Student: What is the target, and where does the antibody sit on it?

Tutor: It is a heavy-metal-associated domain-containing protein from Actinomycetes, possibly just one domain of it. The site spans two helices and the loops beside them. All structures and binding outcomes here are computer predictions, not measurements.

Student: The target sequence is: MTEKLVLKVQGMDCAGCEQRLTAAVQRLEGVRSAAADHATGVLEVELASGSDREAVTARVSEAGYTVTDQEARS

The starting antibody Fv, numbered sequentially along each chain, is: VH: EVQLVESGGGLVQPGGSLRLSCAASGFLFDFFVMNWVRQAPGKGLEWVANINDDGSETYYVDSVRGRFTISRDNAKNSLYLQMNSLRAEDTAVYYCARSRPGSGDESGEPLDYWGQGTLVTVSS VL: DIQMTQSPSTLSASVGDRVTITCRASQSISNYLAWYQQKPRKAPKLLIYKASTLQSGVPSRFSGSGSGTEFTLTISSLQPDDFATYYCQQANSLPYTFGGGTKVEIK

Predicted structure:
């Protein structure tokens, strides 16, 4: 079972930023996939059920970006 | 929280050498371009050098090229500035600062977090 | 090197005033301009990047505008915490360069 986390991210303004952010997020336990789009500022993360969703937000901050909005969808 | 802590400043005679360090924590250090920026007492800011995320590319302002060497150790989350052949005009507070990597050419990314600086005084 | 010219160099203002600082580049820098605030014996703090994007945690009374060669930092209602020196910086090309600074003083 997985759930989808959708984050709005400030500071992601290039294709290289997409790759670096998704690589940083993908290494977290429970992350099945991550996709970022710098044109919209959206980061979509597919998580195993019960995964630590706050760890994703923390990793975004550790990579130097800011979460401005968050939606969870399953 | 992001922390950048510079050390290694001090009083040195002209022609001398000094090595500055910057210890980083609270972020993915190997994910960032690292910069040195200096400020002479009572003066404005001057960018000095930067080094890309894996350390493979370095850039310098002309006034320090050939005398200063920027380096990083990503295993220790540390940035360095080796300063040789120091001159009186190198007297300044030296800050380390991070910037996100850009789309391959580092254009447009600001210095979004700065350390508190370390003072280098070059005087007889 | 891209020369950054900042004006005024010093500005006296009262709490509640609208403050405007101008920065001009010697050639186009697109929107690759940042604004920093610096208090005495403290490190600079990023306020605005890409000319108009407010850094996280910066009060909304700060705003930036401009593109190309002319840029403006505005403080809509000056607060006691805002008395400081402000620097613009181009991030278009190396070497990065800063304006000469604007010291905002209490009137």
């Amino acid at each position: 079972m997985t759930e989808k986390l959708v984050l709005k991210v400030q500071g992601m303004d290039c294709a290289g930023c997409e790759q670096r952010l998704t690589a940083a997020v993908q290494r977290l336990e429970g992350v099945r996939s991550a996709a970022a789009d710098h044109a919209t500022g959206v980061l979509e993360v597919e998580l195993a059920s019960g995964s630590d969703r706050e760890a994703v937000t923390a990793r975004v901050s550790e990579a130097g970006y800011t979460v401005t909005d968050q939606e969870a969808r399953s | 929280e992001v922390q950048l802590v510079e050390s290694g400043g001090g009083l040195v005679q002209p022609g001398g050498s000094l090595r500055l360090s910057c210890a980083a924590s609270g972020f993915l250090f190997d994910f960032f371009v690292m910069n040195w920026v200096r400020q002479a007492p009572g003066k404005g800011l001057e960018w000095v050098a930067n080094i890309n995320d894996d350390g493979s590319e370095t850039y310098y302002v002309d006034s320090v090229r050939g005398r200063f060497t920027i380096s990083r150790d990503n295993a220790k989350n540390s940035l360095y500035l080796q300063m040789n052949s120091l001159r009186a005009e190198d007297t300044a507070v030296y800050y380390c600062a991070r910037s996100r990597p850009g789309s391959g050419d580092e254009s447009g990314e600001p210095l979004d977090y700065w350390g508190q600086g370390t003072l280098v005084t070059v005087s007889s | 090197d891209i020369q950054m010219t900042q004006s005024p160099s010093t500005l006296s203002a009262s709490v509640g005033d609208r403050v405007t600082i101008t920065c001009r580049a010697s050639q186009s820098i697109s929107n690759y301009l940042a604004w920093y605030q610096q208090k005495p014996r403290k490190a600079p703090k990023l306020l605005i990047y890409k000319a108009s994007t407010l850094q996280s945690g910066v009060p909304s009374r700060f705003s930036g505008s401009g593109s190309g060669t002319e840029f403006t930092l505005t403080i809509s209602s000056l607060q006691p915490d805002d008395f400081a020196t402000y620097y613009c910086q181009q991030a278009n090309s190396l070497p990065y360069t800063f304006g000469g600074g604007t010291k905002v003083e209490i009137k």

What touches what?

Tutor: Heavy CDR-H1 lies against the target's helices, around Arg20, Ala24, Glu62 and Ala63. CDR-H3 reaches target Cys14, Gly64 and Tyr65, while the light chain meets target Gln10 and Asp13.

Student: The first candidate pairs heavy F31E with light Y49Q. Heavy Phe31 rests on target Arg20 and Ala24, and light Tyr49 hydrogen-bonds to target Gln10. What happens?

Tutor: The modelled interaction gets much weaker, with no reliable pose. Putting a charge on a partly nonpolar patch may be costly, but either swap could be responsible. The starting design remains the template.

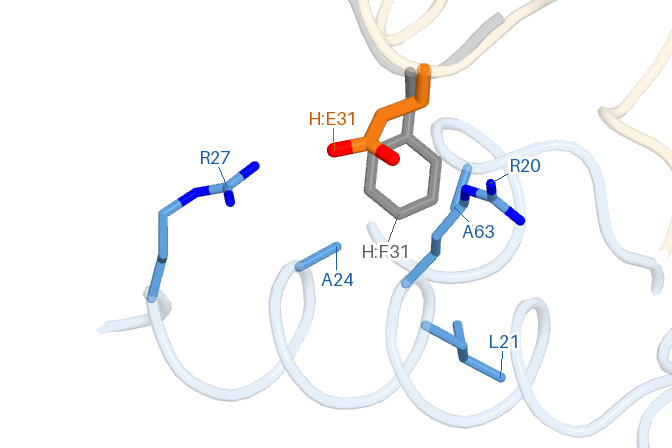
Heavy F31E near target Arg20 and Ala24, with the old side chain gray, the new one orange and target residues blue. Throughout, dashed lines are the polar contacts of just the one model drawn; the description keeps to bonds found in a majority of the models.

Student: What about heavy R100Y? That CDR-H3 arginine lies against target Gly64 and Tyr65 and hydrogen-bonds to the Gly64 backbone.

Tutor: It is predicted to impair binding severely and is dropped. No dependable pose emerges. Tyrosine probably cannot reproduce arginine's flexible reach and hydrogen bonding.

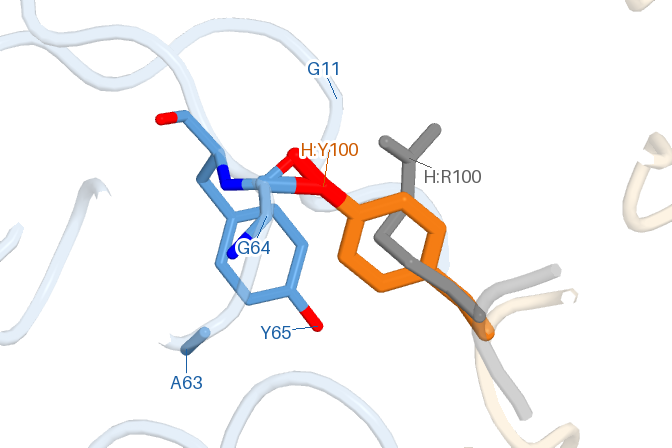
Heavy R100Y with target Gly11, Gly64 and Tyr65.

Student: And heavy F27R, where the CDR-H1 phenylalanine leans on target Glu62?

Tutor: The modelled interaction gets stronger, making this the template. The arginine forms a salt bridge with Glu62, which plausibly outweighs the like charge of target Arg59 nearby. Light Thr53 also settles against target Gln10, though heavy Leu28 loses its backbone hydrogen bond to Glu62 and heavy Phe32 leaves target Gly64.

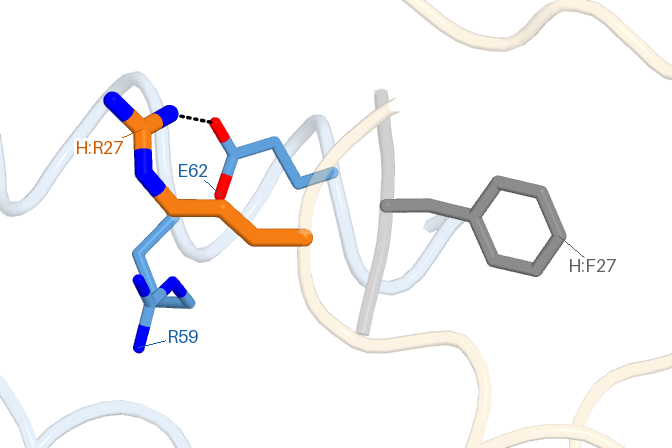
Heavy F27R with target Arg59 and Glu62, the old binder overlaid on the new pose.

Student: Take heavy P101S and G102N with light T53S. Heavy Pro101 presses on target Arg20, heavy Gly102 grazes target Cys14 and Arg20, and light Thr53 meets target Gln10.

Tutor: Predicted binding weakens, so the template stays. Both new heavy residues only brush Arg20, and light Ser53 has no lasting contact. CDR-H1 gains some contacts and loses another. Removing proline and glycine may reshape CDR-H3, but the swaps cannot be judged separately.

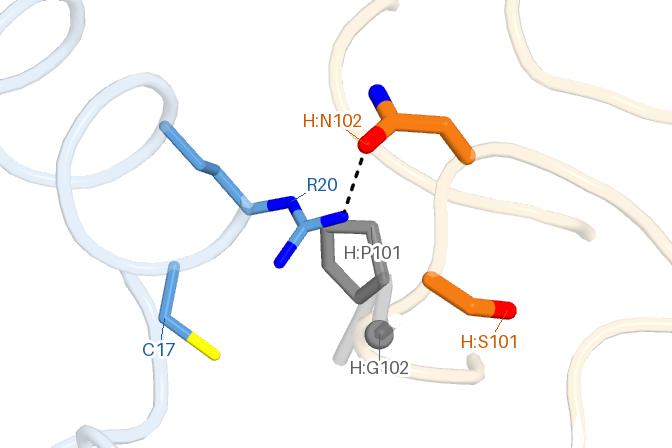
Heavy P101S and G102N beside target Cys17 and Arg20.

Student: How about heavy F31W with light Y49W? In this template, heavy Phe31 covers target Arg20, Ala24, Ala63 and Tyr65, while light Tyr49 skims target Gln10 and Gly11.

Tutor: The pair is predicted to impair binding and is set aside. Heavy Trp31 trades Ala24 for target Leu21 and hydrogen-bonds to the Ala63 backbone, while light Trp49 rests on Gly11. These contacts don't explain the decline, though either larger ring might fit awkwardly.

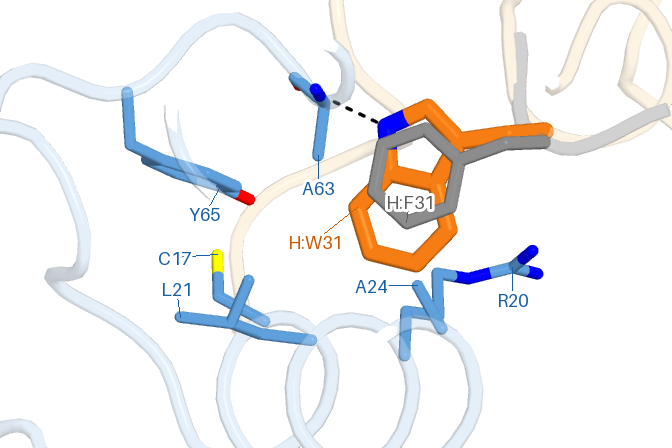
Heavy F31W among target Arg20, Leu21, Ala24, Ala63 and Tyr65.

Student: Heavy Arg98, at the base of CDR-H3, only grazes target Glu62 and Gly64. What does R98W do?

Tutor: The modelled interaction gets weaker, and the arginine stays. Tryptophan makes no persistent target contact. So little contact is lost that the cause may lie in charge or in support for the loop.

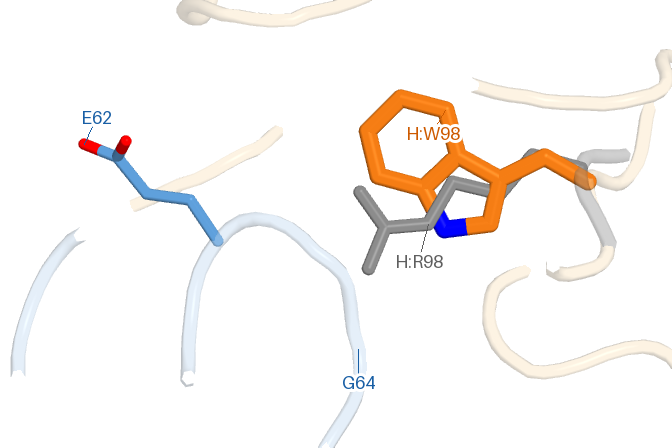
Heavy R98W near target Glu62 and Gly64.

Student: Consider heavy R27Y, F31V and R98K together. Heavy Arg27 pairs with target Glu62, heavy Phe31 covers the patch around target Arg20 and Ala63, and heavy Arg98 brushes Glu62 and target Gly64.

Tutor: Predicted binding falls sharply, and none is kept. The pose is too uncertain to read. Tyrosine cannot form the salt bridge and valine has less reach, but this candidate cannot single out a cause.

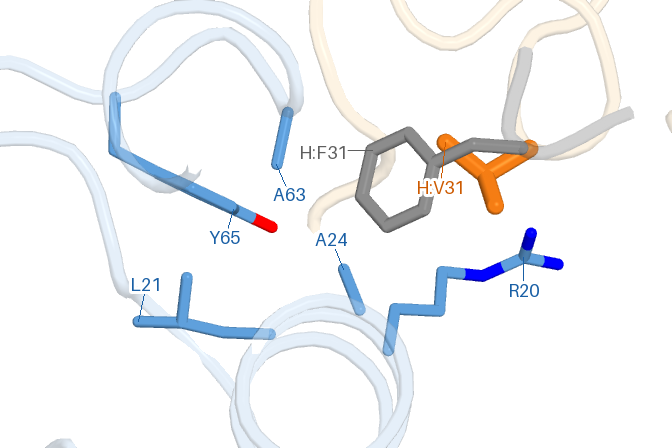
Heavy F31V with target Arg20, Ala24, Ala63 and Tyr65.

Student: And heavy R98K alone, replacing that arginine at the fringe of target Glu62 and Gly64?

Tutor: Again the modelled interaction gets much weaker, without a trustworthy pose, so the template holds. This swap alone could account for the previous result. Lysine keeps the charge, which suggests that arginine's flat, hydrogen-bonding guanidinium group matters, perhaps by bracing the loops.

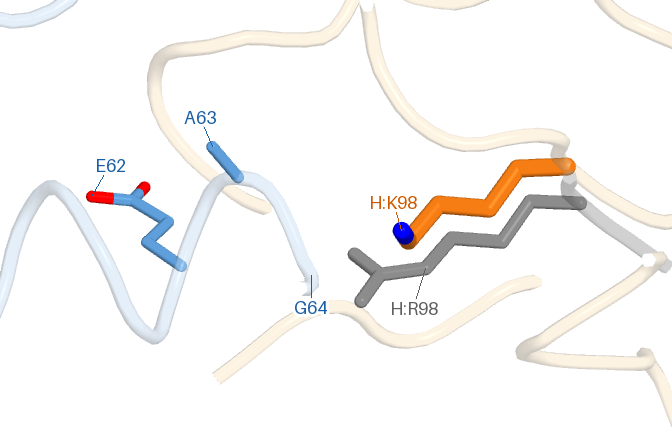
Heavy R98K near target Glu62, Ala63 and Gly64.

Student: What of light T53G, in CDR-L2, where the threonine sits against target Gln10?

Tutor: Predicted binding is about the same, and the swap is not adopted. Glycine loses the contact, so that contact probably contributes little.

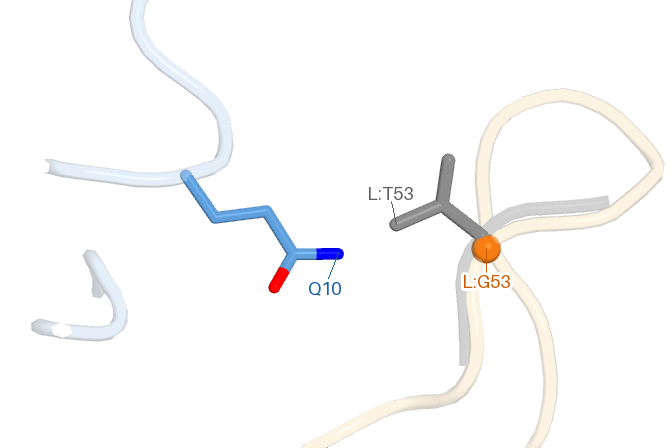
Light T53G beside target Gln10.

Student: Now take heavy F31M with light K50R. Heavy Phe31 lies on target Arg20, Ala24, Ala63 and Tyr65, and light Lys50 forms a salt bridge with target Asp13.

Tutor: Together they are predicted to improve binding, and both enter the template. Heavy Met31 lies along target Arg20, Ala23, Ala24 and Arg27, with a backbone hydrogen bond to Arg20. Light Arg50 only brushes Asp13. Elsewhere, heavy Val2 reaches target Glu62, and heavy Arg27 gains backbone hydrogen bonds with target Arg27 and Glu62. Flexible, nonpolar methionine may follow the helix well, although neither swap is isolated.

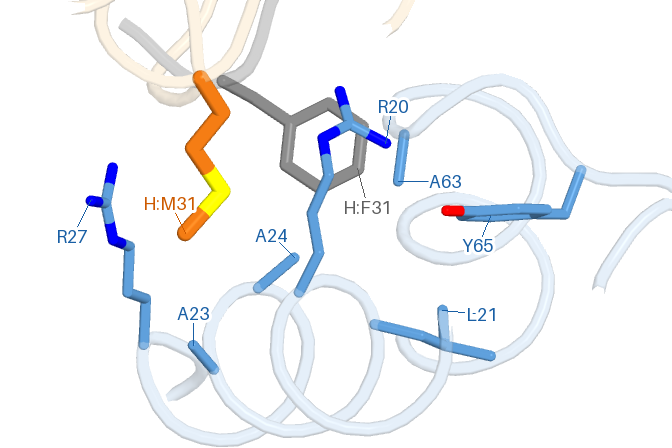
Heavy F31M with target Arg20, Ala23, Ala24 and Arg27.

Student: What about heavy R27F, S103A and G104R? Heavy Arg27 has those backbone bonds and sits near target Arg59. Heavy Ser103 grazes target Cys14, and heavy Gly104 has no regular contact.

Tutor: The modelled interaction gets stronger, and this becomes the template. Heavy Phe27 rests on target Glu62, heavy Ala103 nestles against Cys14, and heavy Arg104 makes no lasting contact. Heavy Leu28 regains its backbone bond to Glu62, heavy Phe32 returns to target Gly64, and heavy Arg100 forms a salt bridge with target Asp13. Heavy Val2 and Arg98 lose their hold on Glu62, and heavy Met31 leaves target Ala23.

Relief of repulsion near Arg59 or better nonpolar contact at Cys14 may help, but the credit belongs to the set. Since F27R helps in the starting design, the preference there may depend on context.

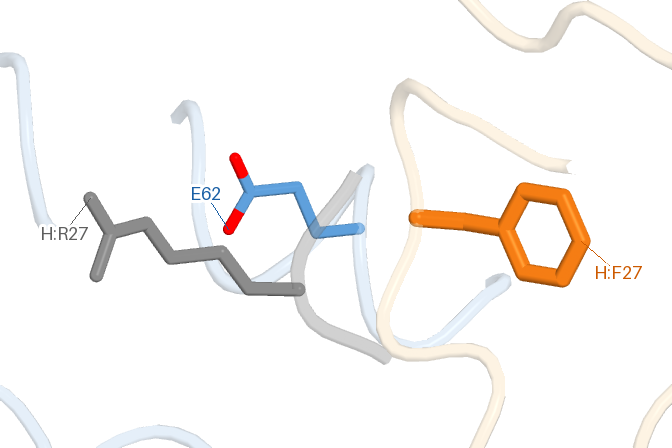
Heavy R27F beside target Glu62, the old binder overlaid on the new pose.

Student: Heavy Leu28 fits against target Ala24, Arg59 and Glu62, besides making that backbone bond. How does L28F fare?

Tutor: It is predicted to impair binding greatly, so leucine stays. Phenylalanine keeps those contacts and adds target Arg27, leaving the result unexplained by contacts alone. A rigid ring may suit the space between the helices poorly.

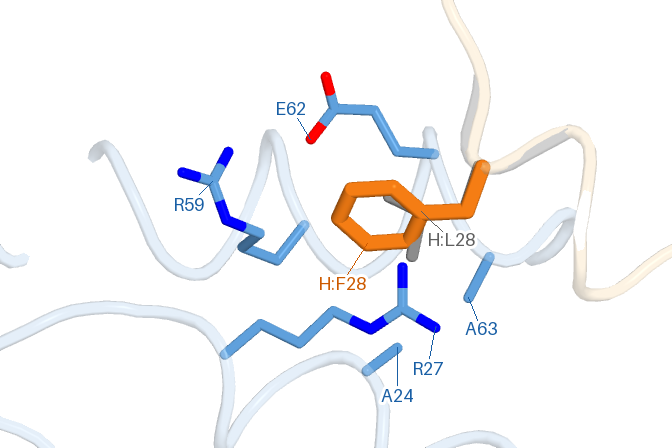
Heavy L28F among target Ala24, Arg27, Arg59 and Glu62.

Student: And heavy R98L with light R50S? Heavy Arg98 skims target Gly64, and in this template light Arg50 forms a salt bridge with target Asp13.

Tutor: The modelled interaction gets far weaker, and both are dropped. Heavy Leu98 has no stable contact, and light Ser50 hardly reaches Asp13. Heavy Arg100 also loses its bridge to Asp13 and heavy Phe27 leaves target Glu62, although heavy Asp53 pairs with target Arg20. Lost charge pairing at Asp13 is a plausible cause, but so is removing heavy Arg98.

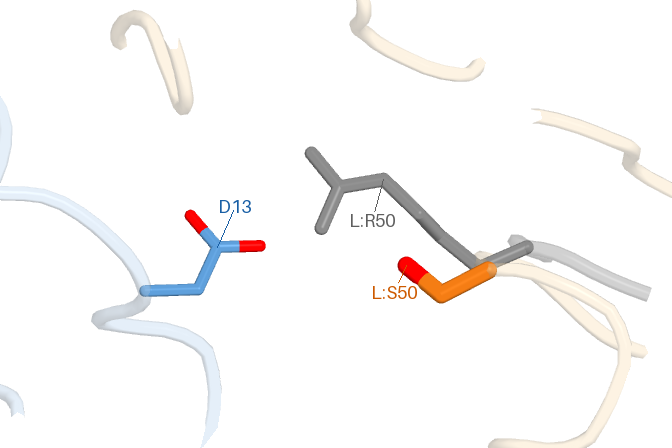
Light R50S beside target Asp13.

Student: Heavy Gly102 just brushes target Cys14 and Cys17. What comes of G102F?

Tutor: Predicted binding declines, leaving the template unchanged. The ring finds no consistent target contact. Glycine may permit a loop shape that larger residues disfavor, which would also fit the candidate containing heavy G102N.

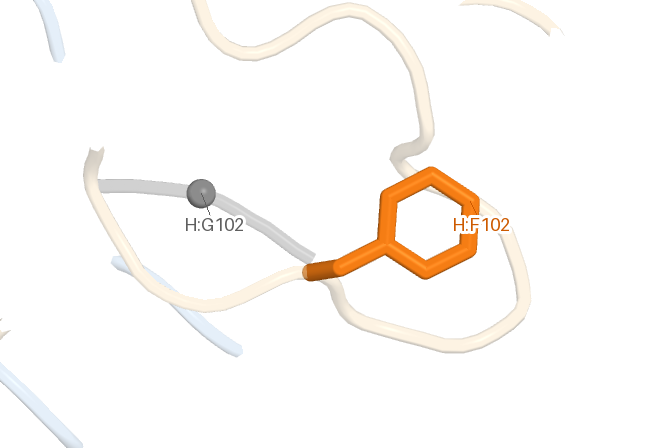
Heavy G102F, the old binder overlaid on the new pose, with no target residue close enough to draw.

Student: How about heavy F32Y with light Y49K? Heavy Phe32 lies on target Ala63 and Gly64, and light Tyr49 grazes target Gln10.

Tutor: The modelled interaction weakens drastically, with no credible pose, so neither is kept. The added hydroxyl may lack room against the target, or lysine may unsettle the light framework. Either could explain it.

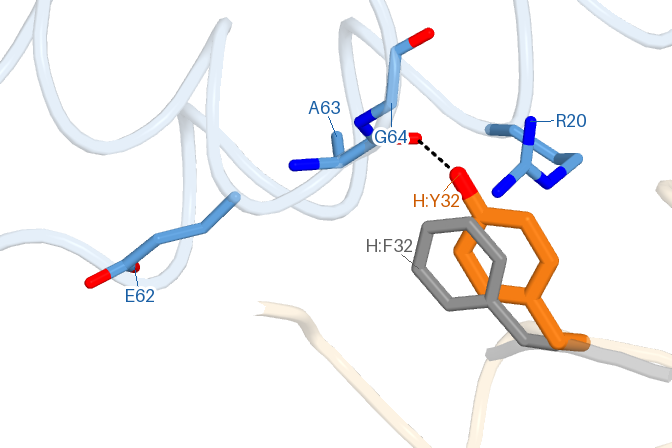
Heavy F32Y near target Glu62, Ala63 and Gly64.

Student: And light S56F, where the CDR-L2 serine just reaches target Thr66?

Tutor: Predicted binding is essentially unchanged, and the template stands. Phenylalanine does settle on Thr66, but extra contact at this edge seems to offer little.

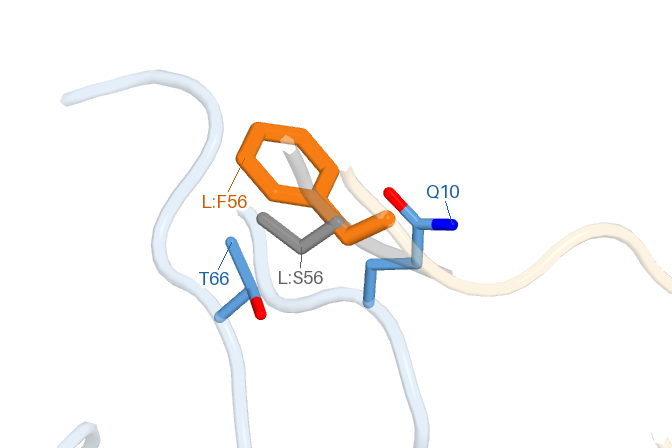
Light S56F with target Gln10 and Thr66.

Student: Which design comes out best overall?

Tutor: The one carrying heavy F31M, S103A and G104R plus light K50R, with heavy position 27 back to phenylalanine. Its predicted binding is far stronger than the start's, and its modelled interface is confident. Its sequence is: VH: EVQLVESGGGLVQPGGSLRLSCAASGFLFDMFVMNWVRQAPGKGLEWVANINDDGSETYYVDSVRGRFTISRDNAKNSLYLQMNSLRAEDTAVYYCARSRPGARDESGEPLDYWGQGTLVTVSS VL: DIQMTQSPSTLSASVGDRVTITCRASQSISNYLAWYQQKPRKAPKLLIYRASTLQSGVPSRFSGSGSGTEFTLTISSLQPDDFATYYCQQANSLPYTFGGGTKVEIK

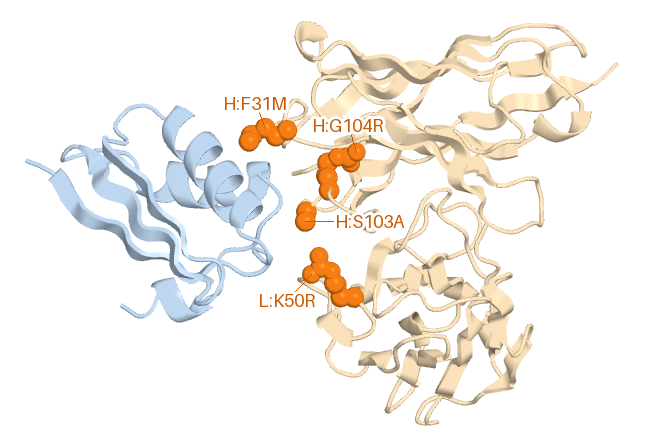
The final complex, with the target pale blue, the binder pale orange and side chains that differ from the start as orange spheres.

Student: So what does this target want from a binder?

Tutor: The predictions favor nonpolar CDR-H1 side chains against the helices: heavy Leu28 on target Ala24, Arg59 and Glu62, heavy Met31 on target Arg20 and Ala24, and heavy Phe32 on target Ala63 and Gly64. Heavy position 27 can meet Glu62 with phenylalanine or arginine, depending on context.

Complementary charges flank that patch. Heavy Arg100 and light Arg50 pair with target Asp13, and heavy Asp30 with target Arg27. In CDR-H3, the favored design has compact residues, with heavy Pro101 on target Arg20, Gly64 and Tyr65, and heavy Ala103 on target Cys14. The support for heavy Met31, heavy Ala103 and light Arg50 comes only from combined swaps.

The predictions argue against replacing heavy Arg98, even with lysine, and against phenylalanine at heavy 28 or 102 and tyrosine at heavy 100. More tentatively, they favor keeping light Tyr49, while contacts at light 53 and 56 appear to matter little.